The binder covers a largely nonpolar stretch of helix on a putative pre-16S rRNA nuclease, together with the neighbouring strand and loops and some charged side chains. All structures and outcomes described here are computational predictions, not measurements.

Target sequence: MAFRRGRRLALDIGSVRIGVAQCDPDGILATPLTTVSRRDGDERALTELHALIAEHEPIEIITGLPTSLDGQQRASAEAARSFAQVLAGQTDIPVREVDERFTTTQAHGVLQSAGRSSRQRREIVDSVAAVMILQAAIDQEKRTGQPAGSPIDTTEEP

Starting design, a 65-residue minibinder: MTRAEYRARIDRQFKENYRLAKTAIRIYRNYPDRGSAQAKADLAELERFERMLIRMYKQFLREYN

The two are predicted to dock like this:
């Protein structure tokens, strides 16, 4: 059994923000790194992500893809995957998608259905989502000896 | 970094991740819409994440020792 030694980044790609988590080379624990805004356009967001990739030198980038969605959530997931495909085409670092049921999009939907969200609750949920994606990917690789999820194919058509 | 400093960093990171998981769980357990299928599914995933954190930390303690 072999866990590949190397830093990882995980992205929780939301419509307005991208949560970023990172881990140590031994994959001990994932921690929140930063949040990248999409409000000023995706070209700027991609530039910031490339700066993080250059700084952290990850062996892999991981993004979450929810497995069970209604129609509105499916559209949001397709948009996130499209963003990840652009990123994957711009870097030599492998980008993989993992099956993840808890995402910032799902969590915010629940909070909005309750009629109100507080900034504190939103910040907590955002911090957890990217970490959950990365920790799950690390745990899976340690258990199976294989990378989690599936590669994002830059030639794949929706 | 010494072995003791590395261990202390991992302990701090685990405590922070665990605190975040527990806080998110508490938020979901106290939400007015907590009975919905979506809220229940989200809570179950958060509880699974909490258990995974504990399992991975226990593994770290065994391997790092």
């Amino acid at each position: 059994m072999a866990f590949r030694r190397g830093r990882r980044l995980a992205l929780d790609i939301g419509s307005v923000r991208i949560g970023v988590a990172q881990c140590d080379p031994d994959g001990i624990l994932a921690t929140p790194l930063t949040t990248v805004s999409r409000r000023d356009g995706d070209e700027r967001a991609l530039t910031e992500l490339h700066a993080l990739i250059a700084e952290h030198e990850p062996i892999e980038i991981i993004t979450g893809l929810p497995t069970s969605l209604d129609g509105q959530q499916r559209a949001s997931a397709e948009a996130a995957r499209s963003f990840a495909q652009v990123l994957a085409g711009q870097t030599d670092i492998p980008v993989r998608e993992v099956d993840e049921r808890f995402t910032t999009t799902q969590a915010h939907g629940v909070l909005q259905s309750a009629g109100r969200s507080s900034r504190q609750r939103r910040e907590i949920v955002d911090s957890v989502a990217a970490v959950m994606i990365l920790q799950a990917a690390i745990d899976q690789e340690k258990r199976t000896g294989q990378p989690a999820g599936s590669p994002i194919d830059t030639t794949e058509e929706p | 970094m010494t072995r003791a400093e590395y261990r202390a960093r991992i302990d701090r990171q685990f405590k922070e991740n665990y605190r975040l998981a527990k806080t998110a769980i508490r938020i979901y357990r106290n939400y007015p819409d907590r009975g919905s299928a979506q809220a229940k599914a989200d809570l179950a995933e958060l509880e699974r994440f909490e258990r995974m954190l504990i399992r991975m930390y226990k593994q770290f303690l065994r391997e790092y020792n």

The binder starts with two helices against this surface. From the first, Ile10, Gln13 and Asn17 meet the target between Ile28 and Thr31, while Thr23 and Ile27 lean on target Ile124. From the second, Leu46 and Phe49 cover the nonpolar patch around target Met132, and Arg55 pairs with target Asp139. Each trial modifies the best design so far, called the baseline.

## Trial 1: L20M

Leu20, in the binder's first helix, only grazes target Pro32, Ile124, Ser127 and Val128. With methionine in its place, computed binding goes down. The variant has no reliable pose, and such light contacts do little to explain why a mild mutation should matter.

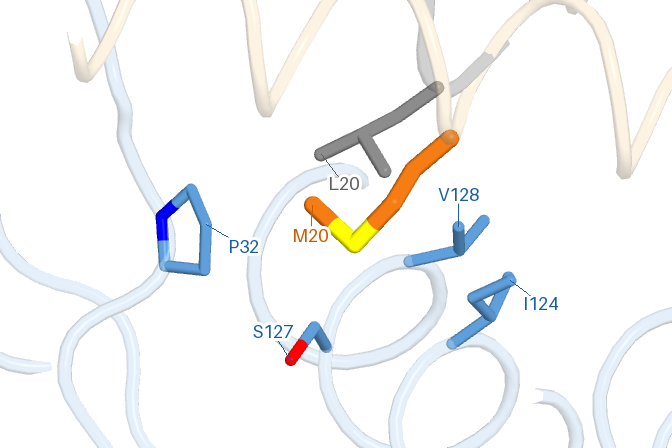
L20M is shown near target Pro32, Ile124, Ser127 and Val128, with the old side chain gray, the new one orange and target residues blue. Each close-up shows one of several predicted models, with close polar atoms joined by dashes; only those that persist from model to model count as bonds in the text.

## Trial 2: Y31F

Y31F removes the hydroxyl from Tyr31, which lies in the binder's connecting loop against target Leu111 and Ala114. The variant comes out behind in the prediction. It cannot be placed on the target with confidence, so the cause remains open.

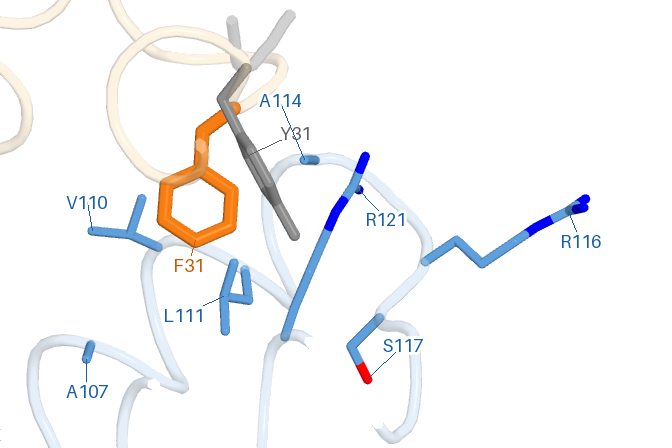
Y31F is overlaid on the baseline pose near target Val110, Leu111 and Ala114.

## Trial 3: Y31A

Y31A strips away the whole ring that meets target Leu111 and Ala114. This is predicted to be harmless, though it brings no gain and is not kept. Alanine makes no lasting target contact, which suggests that the tyrosine is dispensable and that a missing hydroxyl alone cannot explain the phenylalanine result.

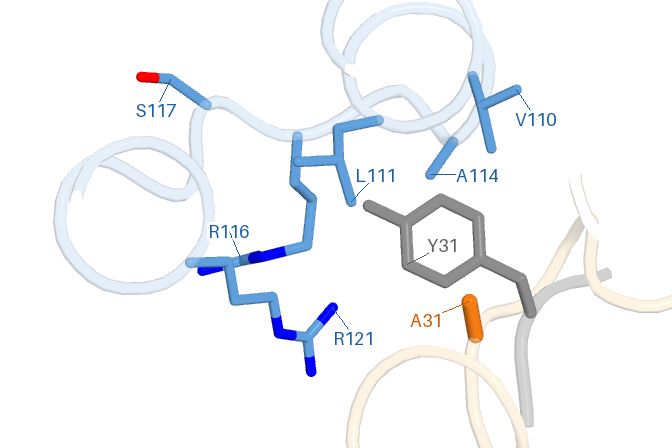
Y31A is shown with target Leu111, Ala114 and Arg116.

## Trial 4: L46R

Arginine replaces Leu46, which projects from the binder's second helix onto target Phe102 and Met132. The result is a poorer predicted binder, with no dependable pose. A charged group is probably costly between these nonpolar side chains, where it would shed water without gaining a partner.

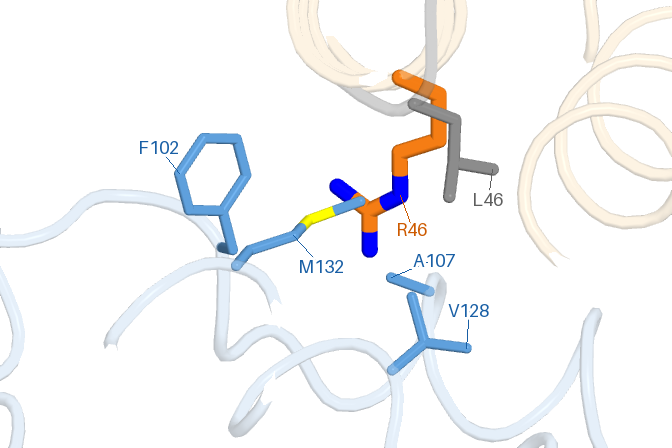
L46R appears beside target Phe102, Val128 and Met132.

## Trial 5: L20I

L20I swaps the binder leucine that skims target Pro32, Ile124, Ser127 and Val128 for its isomer. The mutation is predicted to be harmful, and the binder's placement becomes uncertain. Since both isoleucine and methionine preserve nonpolar character, leucine's particular shape may be what counts.

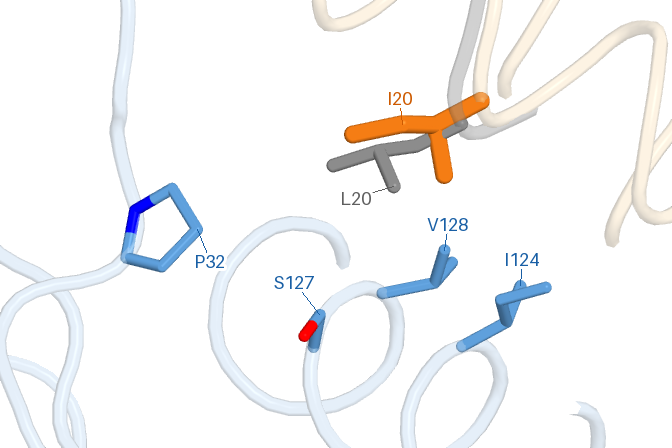
L20I is superimposed on the baseline pose beside target Pro32, Ile124 and Val128.

## Trial 6: Q13N

Gln13, in the binder's first helix, rests against target Thr31, and Q13N shortens it by one carbon. Computed binding falls, leaving no trustworthy model of the complex. Shorter reach or asparagine's lower preference for helices could be responsible.

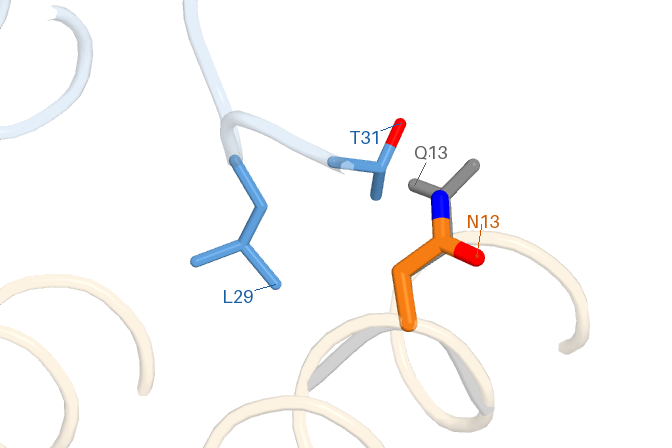
Q13N is laid onto the baseline pose next to target Leu29 and Thr31.

## Trial 7: F60N

Late in the binder's second helix, Phe60 lies against target Ile28. With asparagine there, the design is expected to be a weaker binder. No convincing pose emerges, plausibly because a small polar amide cannot cover the isoleucine as an aromatic ring does.

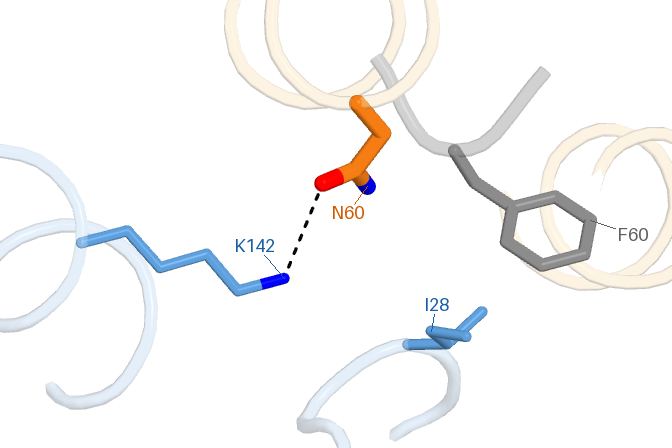
F60N is drawn with target Ile28 and Lys142.

## Trial 8: I10M and E45D

I10M alters the first helix's contact with target Ile28, while E45D shortens a second-helix glutamate that touches target Arg101 and sits near the like charge of target Glu100. Together they come out behind in the prediction. Without a secure pose or either single mutant, the loss cannot be assigned to one of them.

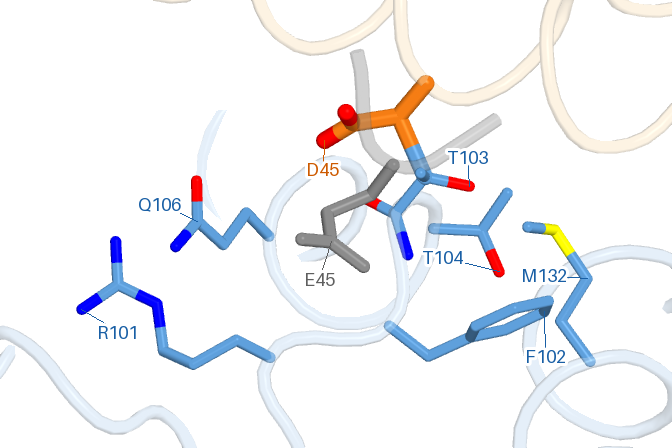
E45D is shown near target Arg101, Phe102 and Thr104.

## Trial 9: F49E

Phe49, in the middle of the binder's second helix, nestles among target Val128, Val131, Met132 and Gln135. Changing it to glutamate is predicted to be harmful. The complex is no longer well defined, probably because a carboxylate is a poor match for this mostly greasy patch.

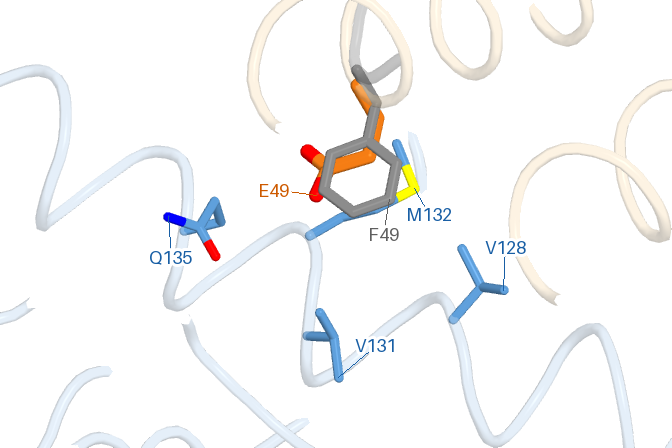
F49E is overlaid on the baseline pose among target Val128, Val131, Met132 and Gln135.

## Trial 10: M56K

Lysine replaces Met56, which reaches from the binder's second helix to target Gln135 and Ile138. Computed binding goes up sharply, and M56K enters the baseline.

Lys56 keeps the contact with target Gln135 and forms a salt bridge with target Asp139. Lysine seems to suit this site because its carbon chain can pack much as methionine does while its tip meets an opposite charge. Elsewhere, binder Leu20 settles onto target Pro32, binder Tyr28 trades target Val110 for Ala107, and binder Met52 leaves target Ala136 and Asp139.

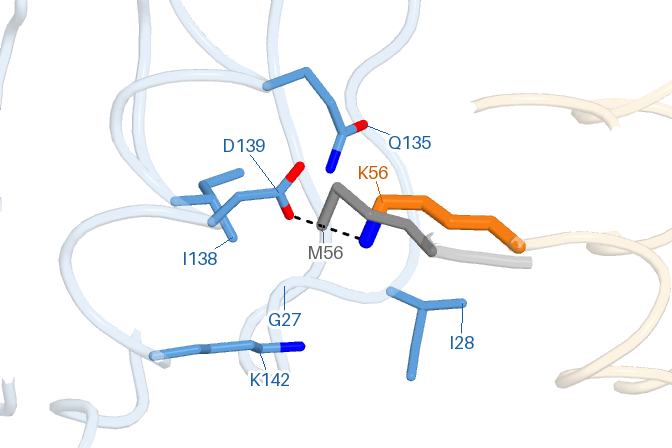
M56K appears with target Gln135, Ile138 and Asp139.

## Trial 11: L20E

Binder Leu20, now resting on target Pro32, becomes glutamate. The variant is a poorer predicted binder than the baseline.

In a shifted pose, Glu20 hydrogen-bonds to target Ser118, forms a salt bridge with target Arg121 and touches target Gln120 and Ile124. Binder Tyr6 also picks up the target's Asp24 to Asp26 loop. However, binder Gln13, Asn17 and Thr23 lose their holds on target Thr31, Ala30 and Ile124, respectively. Those losses and the missing leucine may outweigh the new polar contacts.

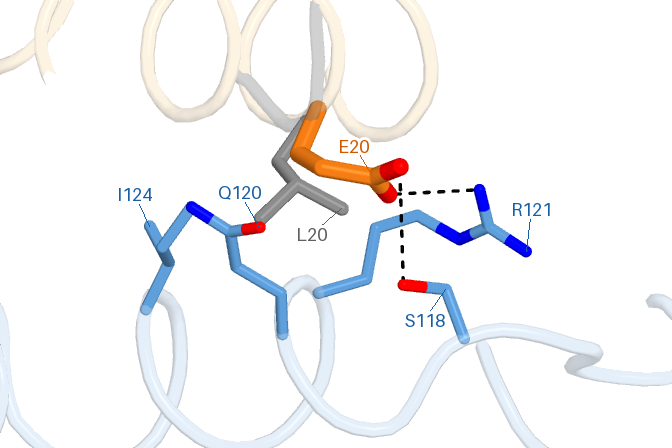
L20E is shown near target Ser118, Gln120, Arg121 and Ile124, with the earlier binder laid onto the variant's pose.

## Trial 12: Y31D and E45L

Y31D puts an acid in the binder's loop, where Tyr31 currently touches target Val110, and E45L removes one that lies against target Arg101 and Phe102. The pair comes out ahead in the prediction, and both mutations are carried forward.

The pose shifts, with binder Asp31 forming a salt bridge to target Arg121 and binder Leu45 lying on target Val128 and Ala129. Binder Tyr6 gains the target's Asp24 to Asp26 loop, including a backbone hydrogen bond, while binder Gln13, Asn17 and Leu20 give up contacts with target Thr31, Ala30 and Pro32. Both new side chains appear well matched to their surroundings, but neither can be credited alone.

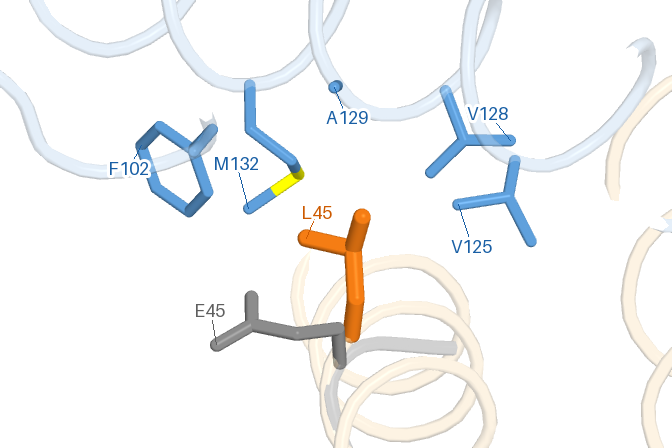
E45L is shown near target Val128, Ala129 and Met132, with the earlier binder laid onto the variant's pose.

## Trial 13: Q13W

Binder Gln13 now only brushes target Gln22, Leu29 and Thr31. Enlarging it to tryptophan sends computed binding down. The ring does reach target Asp24 and Thr31, so the contacts offer no clear explanation, although a bulky aromatic may sit poorly on this fairly polar spot.

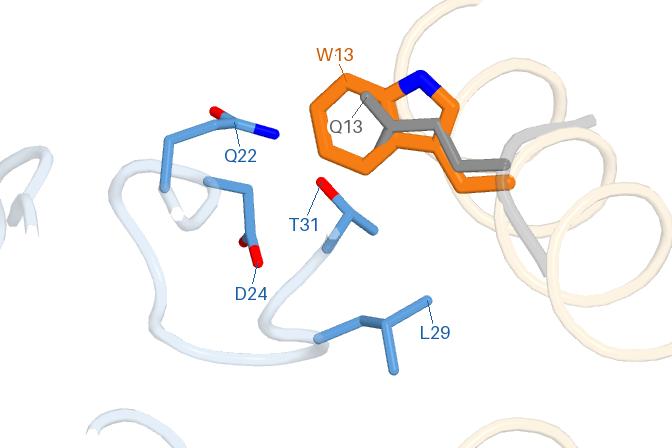
Q13W is drawn beside target Gln22, Asp24, Leu29 and Thr31.

## Trial 14: A24M

Ala24, in the binder's first helix, scarcely reaches target Ile124. Extending it to methionine is predicted to be helpful, and this design becomes the baseline. Met24 lies against target Arg121 and Ile124, and binder Met52 gains a contact with target Leu29. The flexible side chain probably fills space that alanine leaves open beside the isoleucine and the arginine's nonpolar stem.

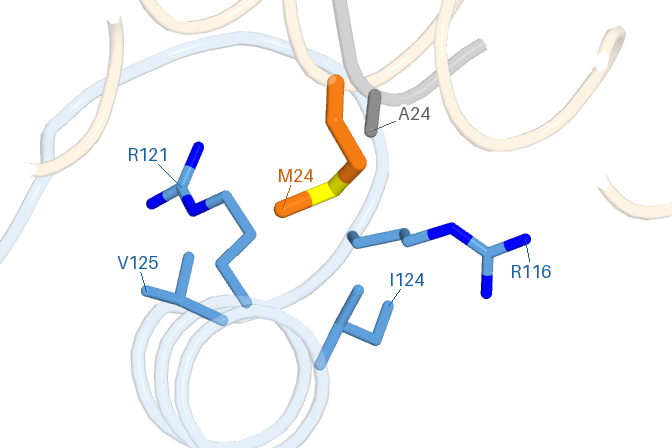
A24M appears with target Arg121, Ile124 and Val125.

## Trial 15: L20Y and D31P

In this baseline, binder Leu20 sits on target Ile124 and binder Asp31 against target Leu111. With L20Y and D31P together, the design is expected to be a much weaker binder.

Tyr20 still meets target Ile124 and binder Gln38 gains target Val110, but Pro31 has no persistent target contact. Proline may strain the loop, or tyrosine may fit poorly where other replacements for leucine also lower computed binding. The two effects cannot be separated.

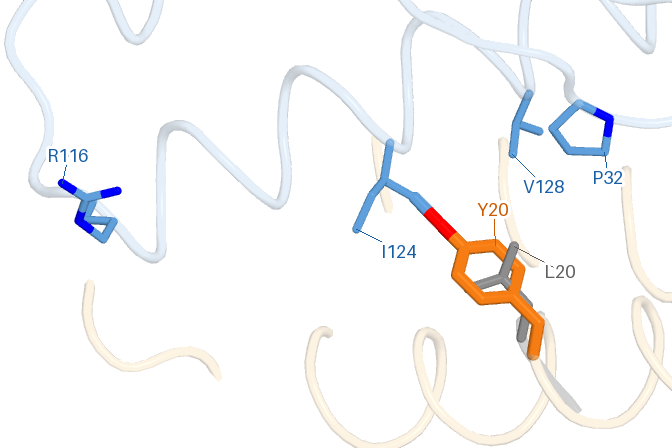
L20Y is shown among target Pro32, Arg116, Ile124 and Val128.

## Trial 16: D42E

Asp42, in the binder's second helix, now forms a salt bridge with target Arg122 and touches target Val125. Lengthening it to glutamate leaves computed binding about level, so the baseline keeps aspartate. Glu42 retains the valine contact without the salt bridge, suggesting that this ion pair contributes little.

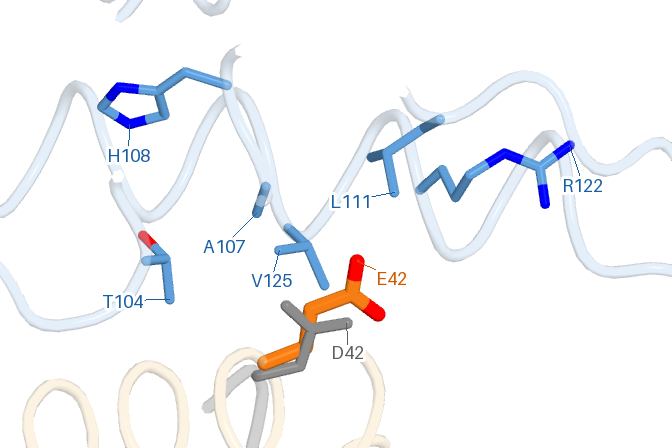
D42E is drawn near target His108, Arg122 and Val125.

## Trial 17: F49R

Arginine replaces binder Phe49, whose ring now covers target Pro32, Val128, Val131 and Met132. The variant comes out far behind in the prediction.

Arg49 keeps most of these neighbours but loses target Val131. Binder Arg48 gains target Met132, while binder Gln38 and Met52 lose target Ala107 and Leu29, respectively. Taken with F49E, this suggests that the patch disfavors charge of either sign.

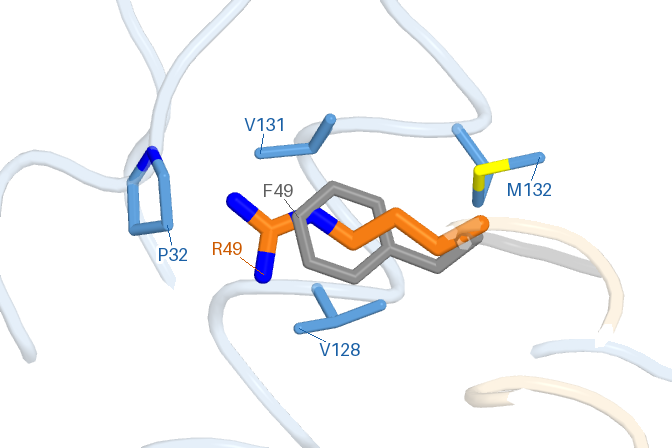
F49R appears among target Pro32, Val128, Val131 and Met132.

## Trial 18: Y64N

Tyr64, at the end of the binder's second helix, leans on target Ile28. Substituting asparagine is predicted to be roughly neutral, and the baseline stands. Asn64 makes no stable target contact, and binder Gln38 loses target Ala107. The ring may be expendable because other binder residues also cover that isoleucine.

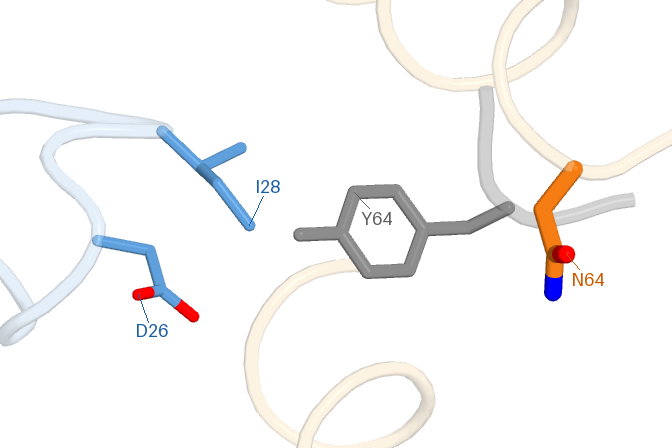
Y64N is shown beside target Asp26 and Ile28.

## The design and its interface

The best design overall carries A24M, Y31D, E45L and M56K. It is a far better predicted binder than the start, and its interface is modelled with confidence.

Final sequence: MTRAEYRARIDRQFKENYRLAKTMIRIYRNDPDRGSAQAKADLALLERFERMLIRKYKQFLREYN

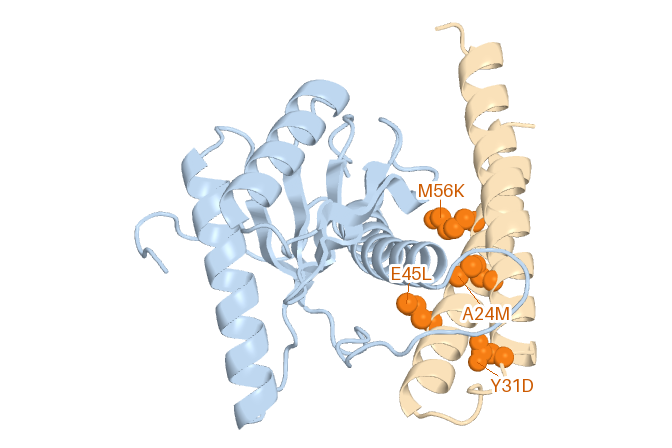
The final complex is shown with the target pale blue, the binder pale orange and the side chains that differ from the start as orange spheres.

The predictions favor a nonpolar centre, with binder Phe49 and Leu45 over the target patch around Val128 and Met132, and binder Leu20 and Met24 against target Ile124. Binder Ile10, Phe14, Leu53 and Phe60 cover the target's Ile28 and Leu29 loop, with binder Tyr6 hydrogen-bonding nearby. Charge is favored most clearly at binder position 56, where lysine meets target Asp139. Binder Asp31 and Leu45 are supported only as a pair.

The predictions argue against charge at binder position 49, arginine at 46 and asparagine at 60, and they prefer leucine at 20 and glutamine at 13 to the alternatives tried. Binder positions 42 and 64 appear more forgiving, while the response at 31 depends on the replacement.